Designing a minibinder against an Mtc1 family protein

This site on an Mtc1 family protein from Actinomycetota presents a mixed chemical problem: hydrophobic side chains lie beside acidic ones and exposed backbone, spread over a helix, a strand and a loop. The binder that faces it is a helical miniprotein of 91 residues.

Target sequence, possibly one domain of the protein: MAWEWRFEKADGTTTEPSQDPGDFGTQGDAESWIGEIWGELLDEGVDQVTLLEDGREIYGPMSLHSALDE

Starting binder: SLRNLIERIAQSREKLFMVIFQTQQALAALGVLSKTLQNIVDNARSETLSLYDEGKTDEAAESLMSFFEKVFAKLSDDNRKKIMKIIRRLA

Predicted complex (target, then binder):
Amino acid sequence: MAWEWRFEKADGTTTEPSQDPGDFGTQGDAESWIGEIWGELLDEGVDQVTLLEDGREIYGPMSLHSALDE
Amino acid sequence: SLRNLIERIAQSREKLFMVIFQTQQALAALGVLSKTLQNIVDNARSETLSLYDEGKTDEAAESLMSFFEKVFAKLSDDNRKKIMKIIRRLA
């Protein structure tokens, strides 16, 4: 089972950040990684991420921008 | 009540992850995400989601409740209200 993030601009088009880790062996590892690196992804111009399992969308898009100001 | 909101969130793995992640983002945006709070966030993410994945949904809800108690203990009243807004949206 391969867990990976798809990195996206706000309009949903795919982007390729330099920090792309490839696949994770578990969903928890993918989620731990995004919790560590989301600020750096935002600095590279990634706006949102979608979680995939074996190419199937599990959830997303999840915005990397704070929800404080709706 | 906070407990009722948490129990509703604990019905969805995605919501459990999202409430912890969006709280982390909010703490950073508010300028209050200290090393101590970052450790609390990291531990809560791992513990809560592992419990949920083991089918221990009630324990996952308690883990999330404990997380917010620790976070709220470190926040001003104004910042607690902002975090509550995130919780209410996801529930």

The binder initially meets the target mainly through helix 2. Its Phe17 and Phe21 cover a patch formed by target Ile34, Trp38, Tyr59, Met62 and Leu64, flanked by polar contacts from binder Arg13, Gln24 and Gln25. In helix 5, binder Arg89 reaches target Ala67 and Glu70.

All structures and outcomes here come from computed predictions, not from measurements. Each candidate is made from, and compared with, the working design, meaning the best one so far.

Candidate 1. The replacement p.Asp42Ala, in helix 3, is computed to be favorable. The aspartate has no lasting target contact, while the alanine just grazes target Glu36. Removing a negative charge near that glutamate probably relieves repulsion. The gain comes even though binder Arg89 loses its salt bridge to target Glu70, and Ala42 is carried forward.

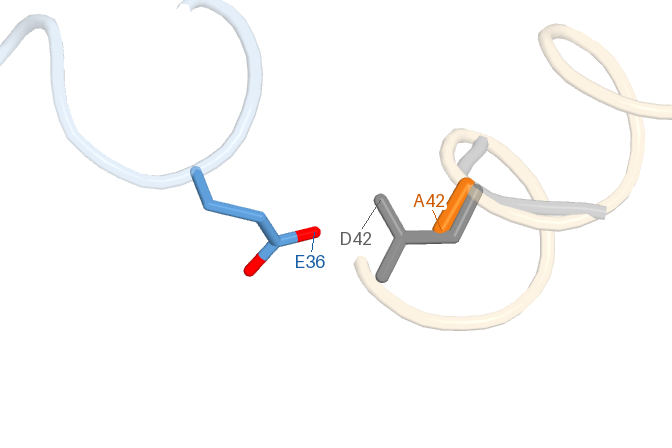
Binder p.Asp42Ala is shown near target Glu36, with the old side chain gray, the new one orange and the target residue blue. These views use one predicted model apiece and draw its polar contacts as dashes; some don't hold up in repeat predictions, and the text doesn't count them.

Candidate 2. With p.Glu14Lys/p.Arg89Ser/p.Leu90Asn, predicted affinity increases. In helix 2, Lys14 lies against target Tyr59 as the glutamate did. In helix 5, Ser89 gives up the arginine's hydrogen bond to the backbone of target Ala67, and position 90 has no regular contact before or after. The charge reversal at 14 may suit this acidic target, but no replacement is tested alone. All three enter the working design.

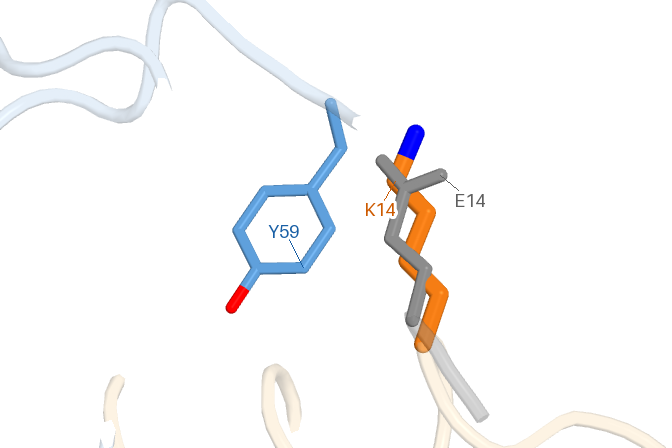
Binder p.Glu14Lys is shown beside target Tyr59.

Candidate 3. Predicted binding is much weaker with p.Arg13Ile/p.Gln24Lys/p.Arg45Glu. In the working design, helix 2 uses Arg13 to contact target Gln27 and form a salt bridge with Glu31, and Gln24 to hydrogen-bond to the backbone of target Gly35. Arg45, in helix 3, skims target Glu31, Ser32 and Gly35. The candidate cannot be placed reliably, so its contacts are unknown. Removing both arginines and adding an acid near Glu31 is a plausible cause, and the set is dropped.

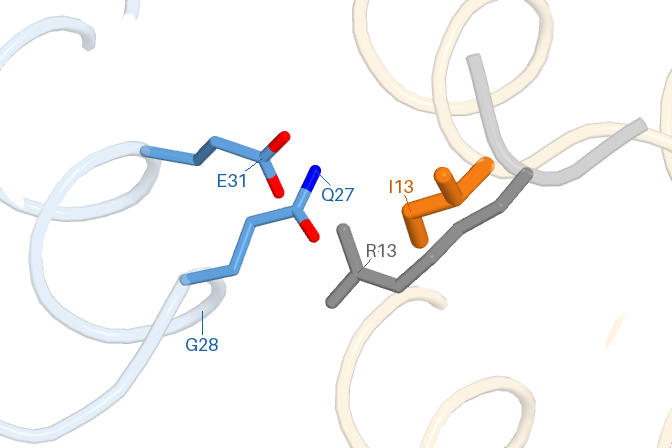
Binder p.Arg13Ile appears with target Gln27, Gly28 and Glu31.

Candidate 4. A binder carrying p.Phe21Ser/p.Gln25Leu/p.Ala29Arg, all in helix 2, is far less likely to bind, by the model. Beforehand, Phe21 nestles among target Ile34, Gly35, Trp38, Met62 and Leu64. Gln25 rests against target Trp38 and Ser66 and hydrogen-bonds to the backbone of Ser63 and Leu64, while Ala29 brushes target Ser66. No dependable arrangement emerges for the new complex. Serine cannot fill a ring's space and leucine's side chain cannot hydrogen-bond, so either loss could matter, as could the added arginine. None is kept.

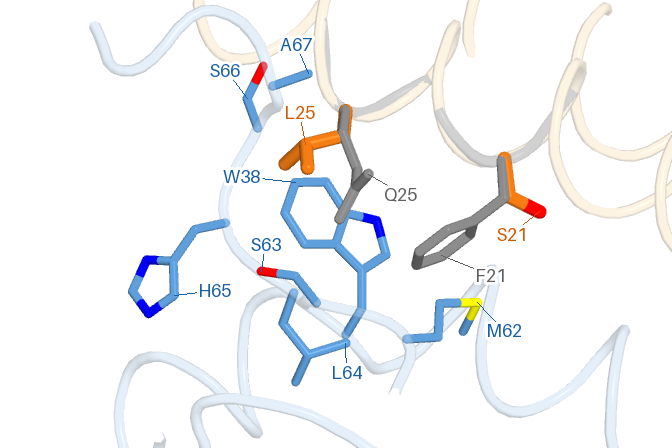
Binder p.Phe21Ser/p.Gln25Leu is overlaid on the earlier design's pose, with target Trp38 and Met62 through Ala67.

Candidate 5. Computed binding goes down sharply with p.Leu49Tyr, in helix 3. The leucine only just reaches target Glu31, whereas the tyrosine presses against it, and binder Arg45 gains contact with target Ser32. These added contacts do not explain the loss, although the ring might disturb the glutamate that pairs with binder Arg13. Leu49 stays.

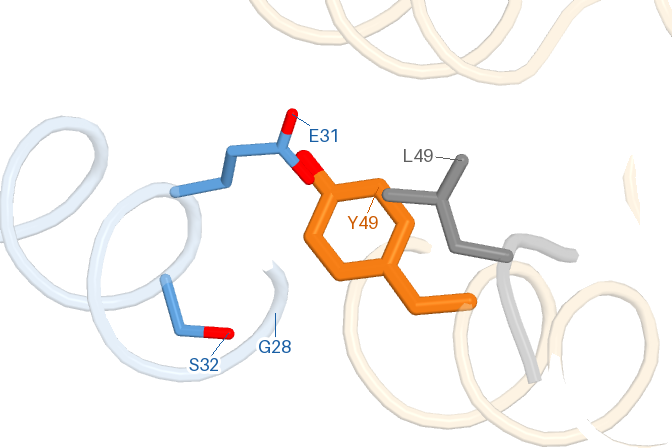
Binder p.Leu49Tyr is drawn with target Gly28, Glu31 and Ser32.

Candidate 6. The replacement p.Ala42Asp, which restores the starting residue in helix 3, is computed to be unfavorable. The alanine's faint contact with target Glu36 disappears, and the aspartate finds no stable partner. This mirrors candidate 1 and supports the inference that an acid is unwelcome near Glu36. The working design keeps alanine.

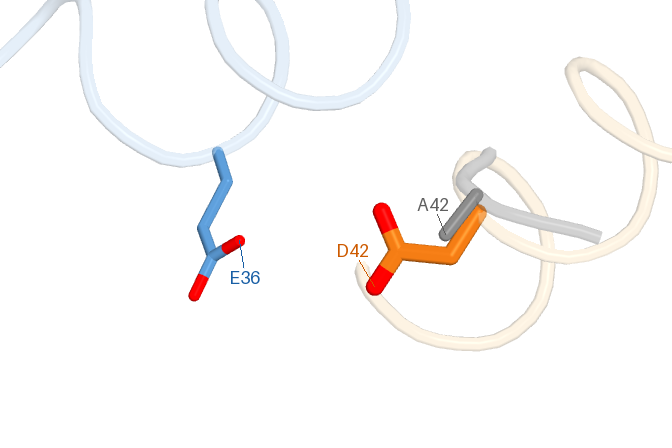
Binder p.Ala42Asp is shown next to target Glu36.

Candidate 7. With p.Phe17Tyr, in helix 2, predicted affinity decreases greatly. The phenylalanine sits against target Glu31, Ile34, Tyr59 and Met62. Tyrosine retains all of these except Ile34, which binder Phe21 also loses. The added hydroxyl probably fits poorly in this largely nonpolar spot and shifts both rings away from the isoleucine. Phe17 is retained.

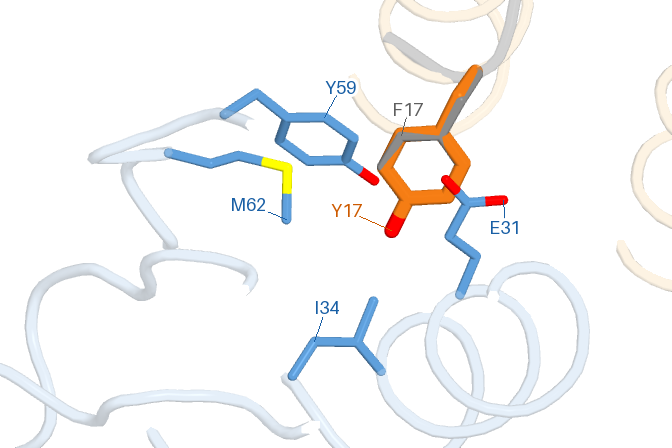
Binder p.Phe17Tyr is shown among target Glu31, Ile34, Tyr59 and Met62.

Candidate 8. Predicted binding is weaker for p.Ile6Val/p.Ala42Asp/p.Lys74Tyr. Positions 6, in helix 1, and 74, in helix 4, make no persistent target contact with either side chain, while Asp42 again forfeits the light touch on target Glu36. Candidate 6 suggests that the aspartate could account for the decline, leaving the effects of the other two unresolved. The working design is unchanged.

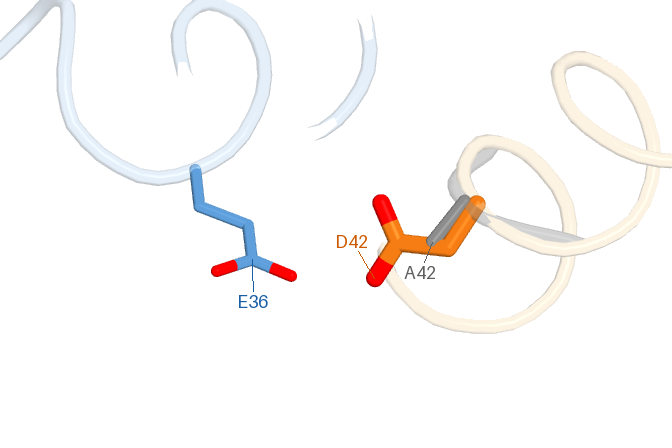
The p.Ala42Asp replacement in this binder is drawn with target Glu36.

Candidate 9. Computed binding goes up with p.Met18Tyr, in helix 2. The methionine contacts only target Met62, whereas the tyrosine lies against both Met62 and Tyr59. Its broad ring seems to cover more of the surface where the target's strand runs into the loop. Tyr18 joins the working design.

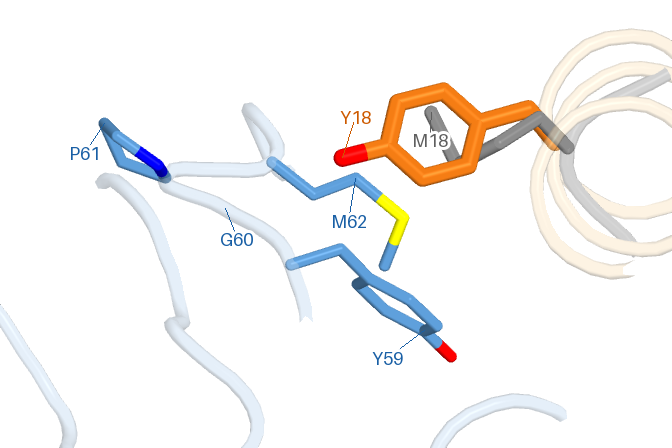
Binder p.Met18Tyr appears with target Tyr59, Gly60, Pro61 and Met62.

Candidate 10. The helix 3 replacement p.Arg45Tyr makes the design less likely to bind, by the model. The arginine's glancing contacts with target Glu31, Ser32 and Gly35 give way to a ring resting on Gly35. A flexible, positive side chain may suit this acidic helix better than a rigid aromatic one. Arg45 remains.

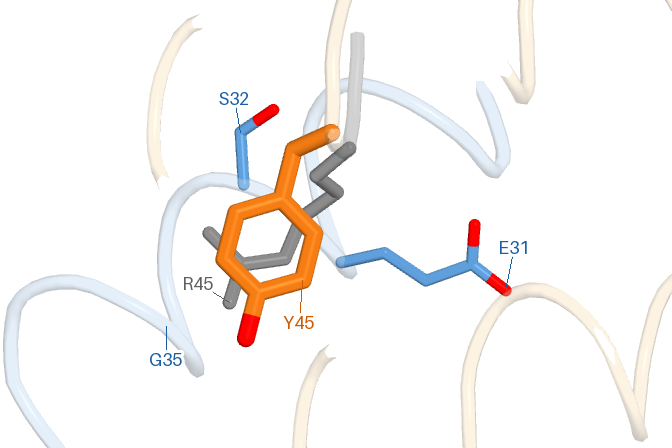
Binder p.Arg45Tyr is shown with target Glu31, Ser32 and Gly35.

Candidate 11. Predicted affinity decreases with p.Ala26Tyr, in helix 2. Both side chains contact target Leu68, but with tyrosine present, binder Leu30 loses that leucine and binder Ile86 picks it up. The larger residue appears to rearrange packing that alanine already accommodates, and it is not adopted.

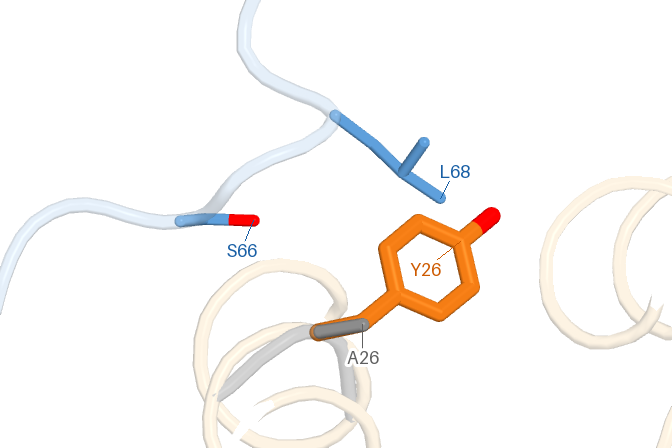
Binder p.Ala26Tyr is drawn beside target Ser66 and Leu68.

Candidate 12. The replacement p.Phe17Asn is computed to be unfavorable. Asparagine stays against target Glu31 and hydrogen-bonds to Tyr59, but it lacks the ring's contacts with target Ile34 and Met62. The new polar bond apparently fails to repay the lost hydrophobic packing, so phenylalanine stays in helix 2.

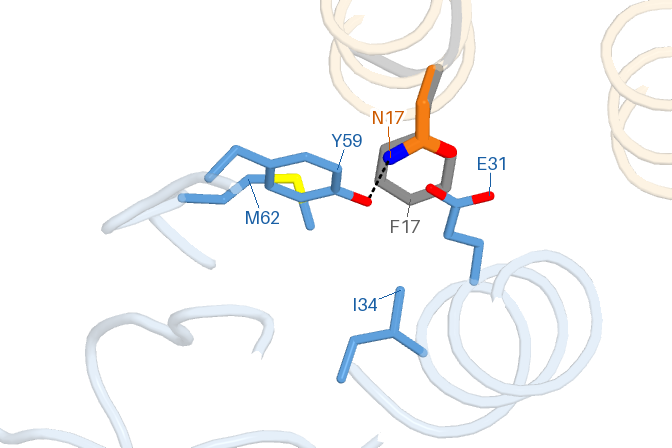
Binder p.Phe17Asn appears among target Glu31, Ile34, Tyr59 and Met62.

Candidate 13. With p.Tyr18Arg, computed binding goes down. The tyrosine spans target Tyr59 and Met62, while the arginine settles on no target residue. Despite the target's net negative charge, this part of helix 2 seems to benefit more from packing than from a positive side chain. Tyr18 is kept.

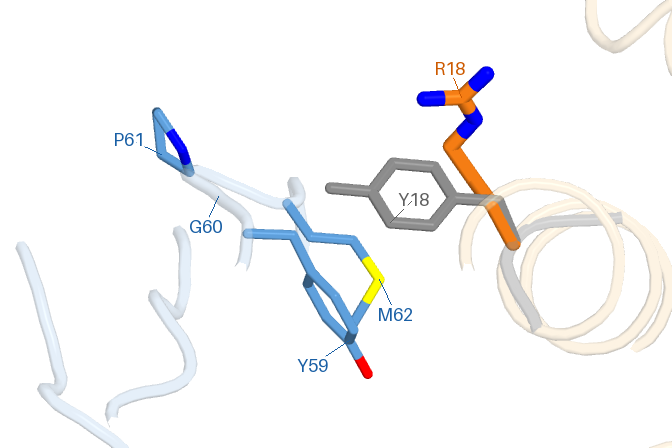
Binder p.Tyr18Arg is shown with target Tyr59, Gly60, Pro61 and Met62.

Candidate 14. Predicted binding is about the same with p.Tyr18His/p.Ala29Tyr/p.Arg45Thr. His18 preserves the ring contacts with target Tyr59 and Met62. Tyr29 lies against target Ser66, Leu68 and Asp69, where alanine merely brushes Ser66, and binder Ile86 also reaches Leu68. Thr45 loses the arginine's light contacts with the target helix. Gains and losses may cancel, or each replacement may matter little. The working design stands.

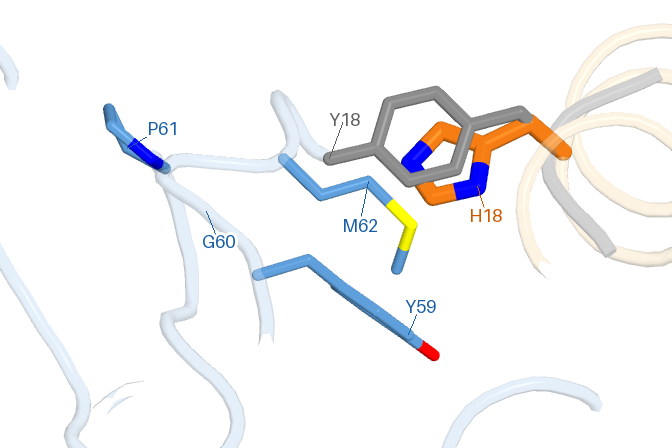
Binder p.Tyr18His is drawn with target Tyr59, Gly60, Pro61 and Met62.

Candidate 15. Predicted affinity decreases steeply with p.Arg13Thr, in helix 2. Arginine lies along target Gln27 and forms a salt bridge with Glu31, whereas the short, neutral threonine scarcely reaches either. This single replacement points to the importance of arginine's length and charge, and suggests that its removal contributes to the result of candidate 3. Arg13 stays.

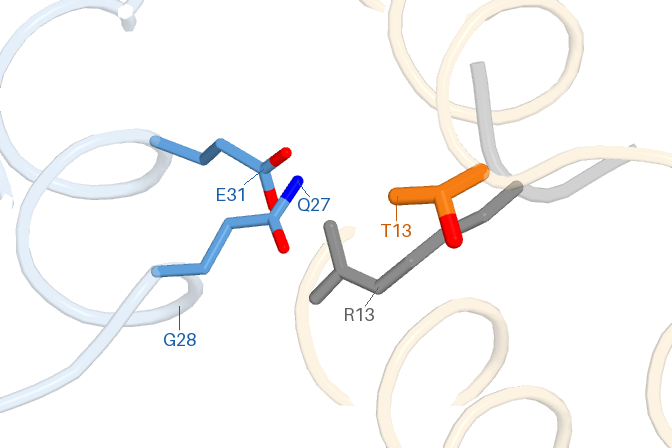
Binder p.Arg13Thr is shown near target Gln27, Gly28 and Glu31.

Candidate 16. The replacement p.Phe17Val leaves computed binding essentially unchanged. Valine keeps target Tyr59 but loses Glu31, Ile34 and Met62, and binder Phe21 loses target Gly35. The thinner contacts do not explain this tolerance. Set beside the tyrosine and asparagine results, it suggests that nonpolar character matters more than size at position 17. The working design retains phenylalanine.

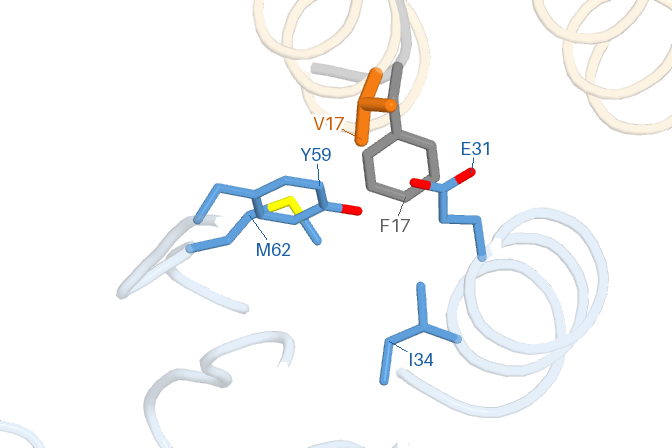
Binder p.Phe17Val is drawn among target Glu31, Ile34, Tyr59 and Met62.

Candidate 17. With p.Gln24Ser, in helix 2, predicted affinity holds roughly level. The glutamine's hydrogen bond to the backbone of target Gly35 is lost, and serine makes only a marginal contact with target Trp38. That bond probably contributes little overall, perhaps because water can satisfy the same groups. Gln24 is left in place.

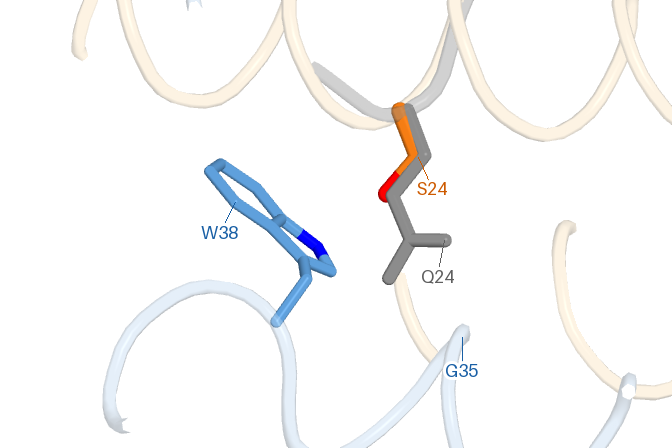
Binder p.Gln24Ser appears with target Gly35 and Trp38.

The best design overall is candidate 9, which differs from the start by p.Glu14Lys/p.Met18Tyr/p.Asp42Ala/p.Arg89Ser/p.Leu90Asn. Its predicted binding is much stronger than that of the starting binder, and its interface is modelled with confidence.

Final binder: SLRNLIERIAQSRKKLFYVIFQTQQALAALGVLSKTLQNIVANARSETLSLYDEGKTDEAAESLMSFFEKVFAKLSDDNRKKIMKIIRSNA

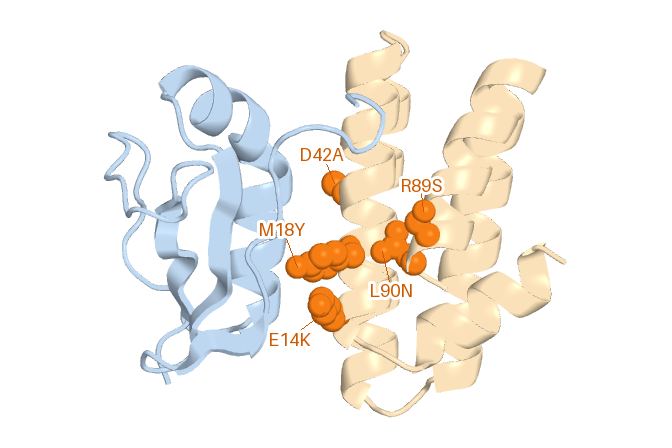
The whole final complex shows the target in pale blue and the binder in pale orange, with side chains that differ from the start as orange spheres.

For this target, the predictions favor an interface carried by binder helix 2. Position 13 calls for a long, positive side chain that reaches target Glu31. Position 17 favors a nonpolar one, with phenylalanine and valine about equal. Position 18 does best with a ring spanning target Tyr59 and Met62, for which tyrosine has the clearest support. Binder Phe21 on the hydrophobic patch and Gln25 against the loop backbone also look worth preserving, although they are only changed together. Position 24 accepts serine as well as glutamine, and Lys14, Ser89 and Asn90 are supported as a group.

The predictions disfavor an acid at binder position 42, where alanine sits near target Glu36, as well as polar groups at 17, threonine at 13 and arginine at 18. They also disfavor tyrosine at 26, 45 and especially 49, where the bulky ring reaches the target and yet lowers computed binding.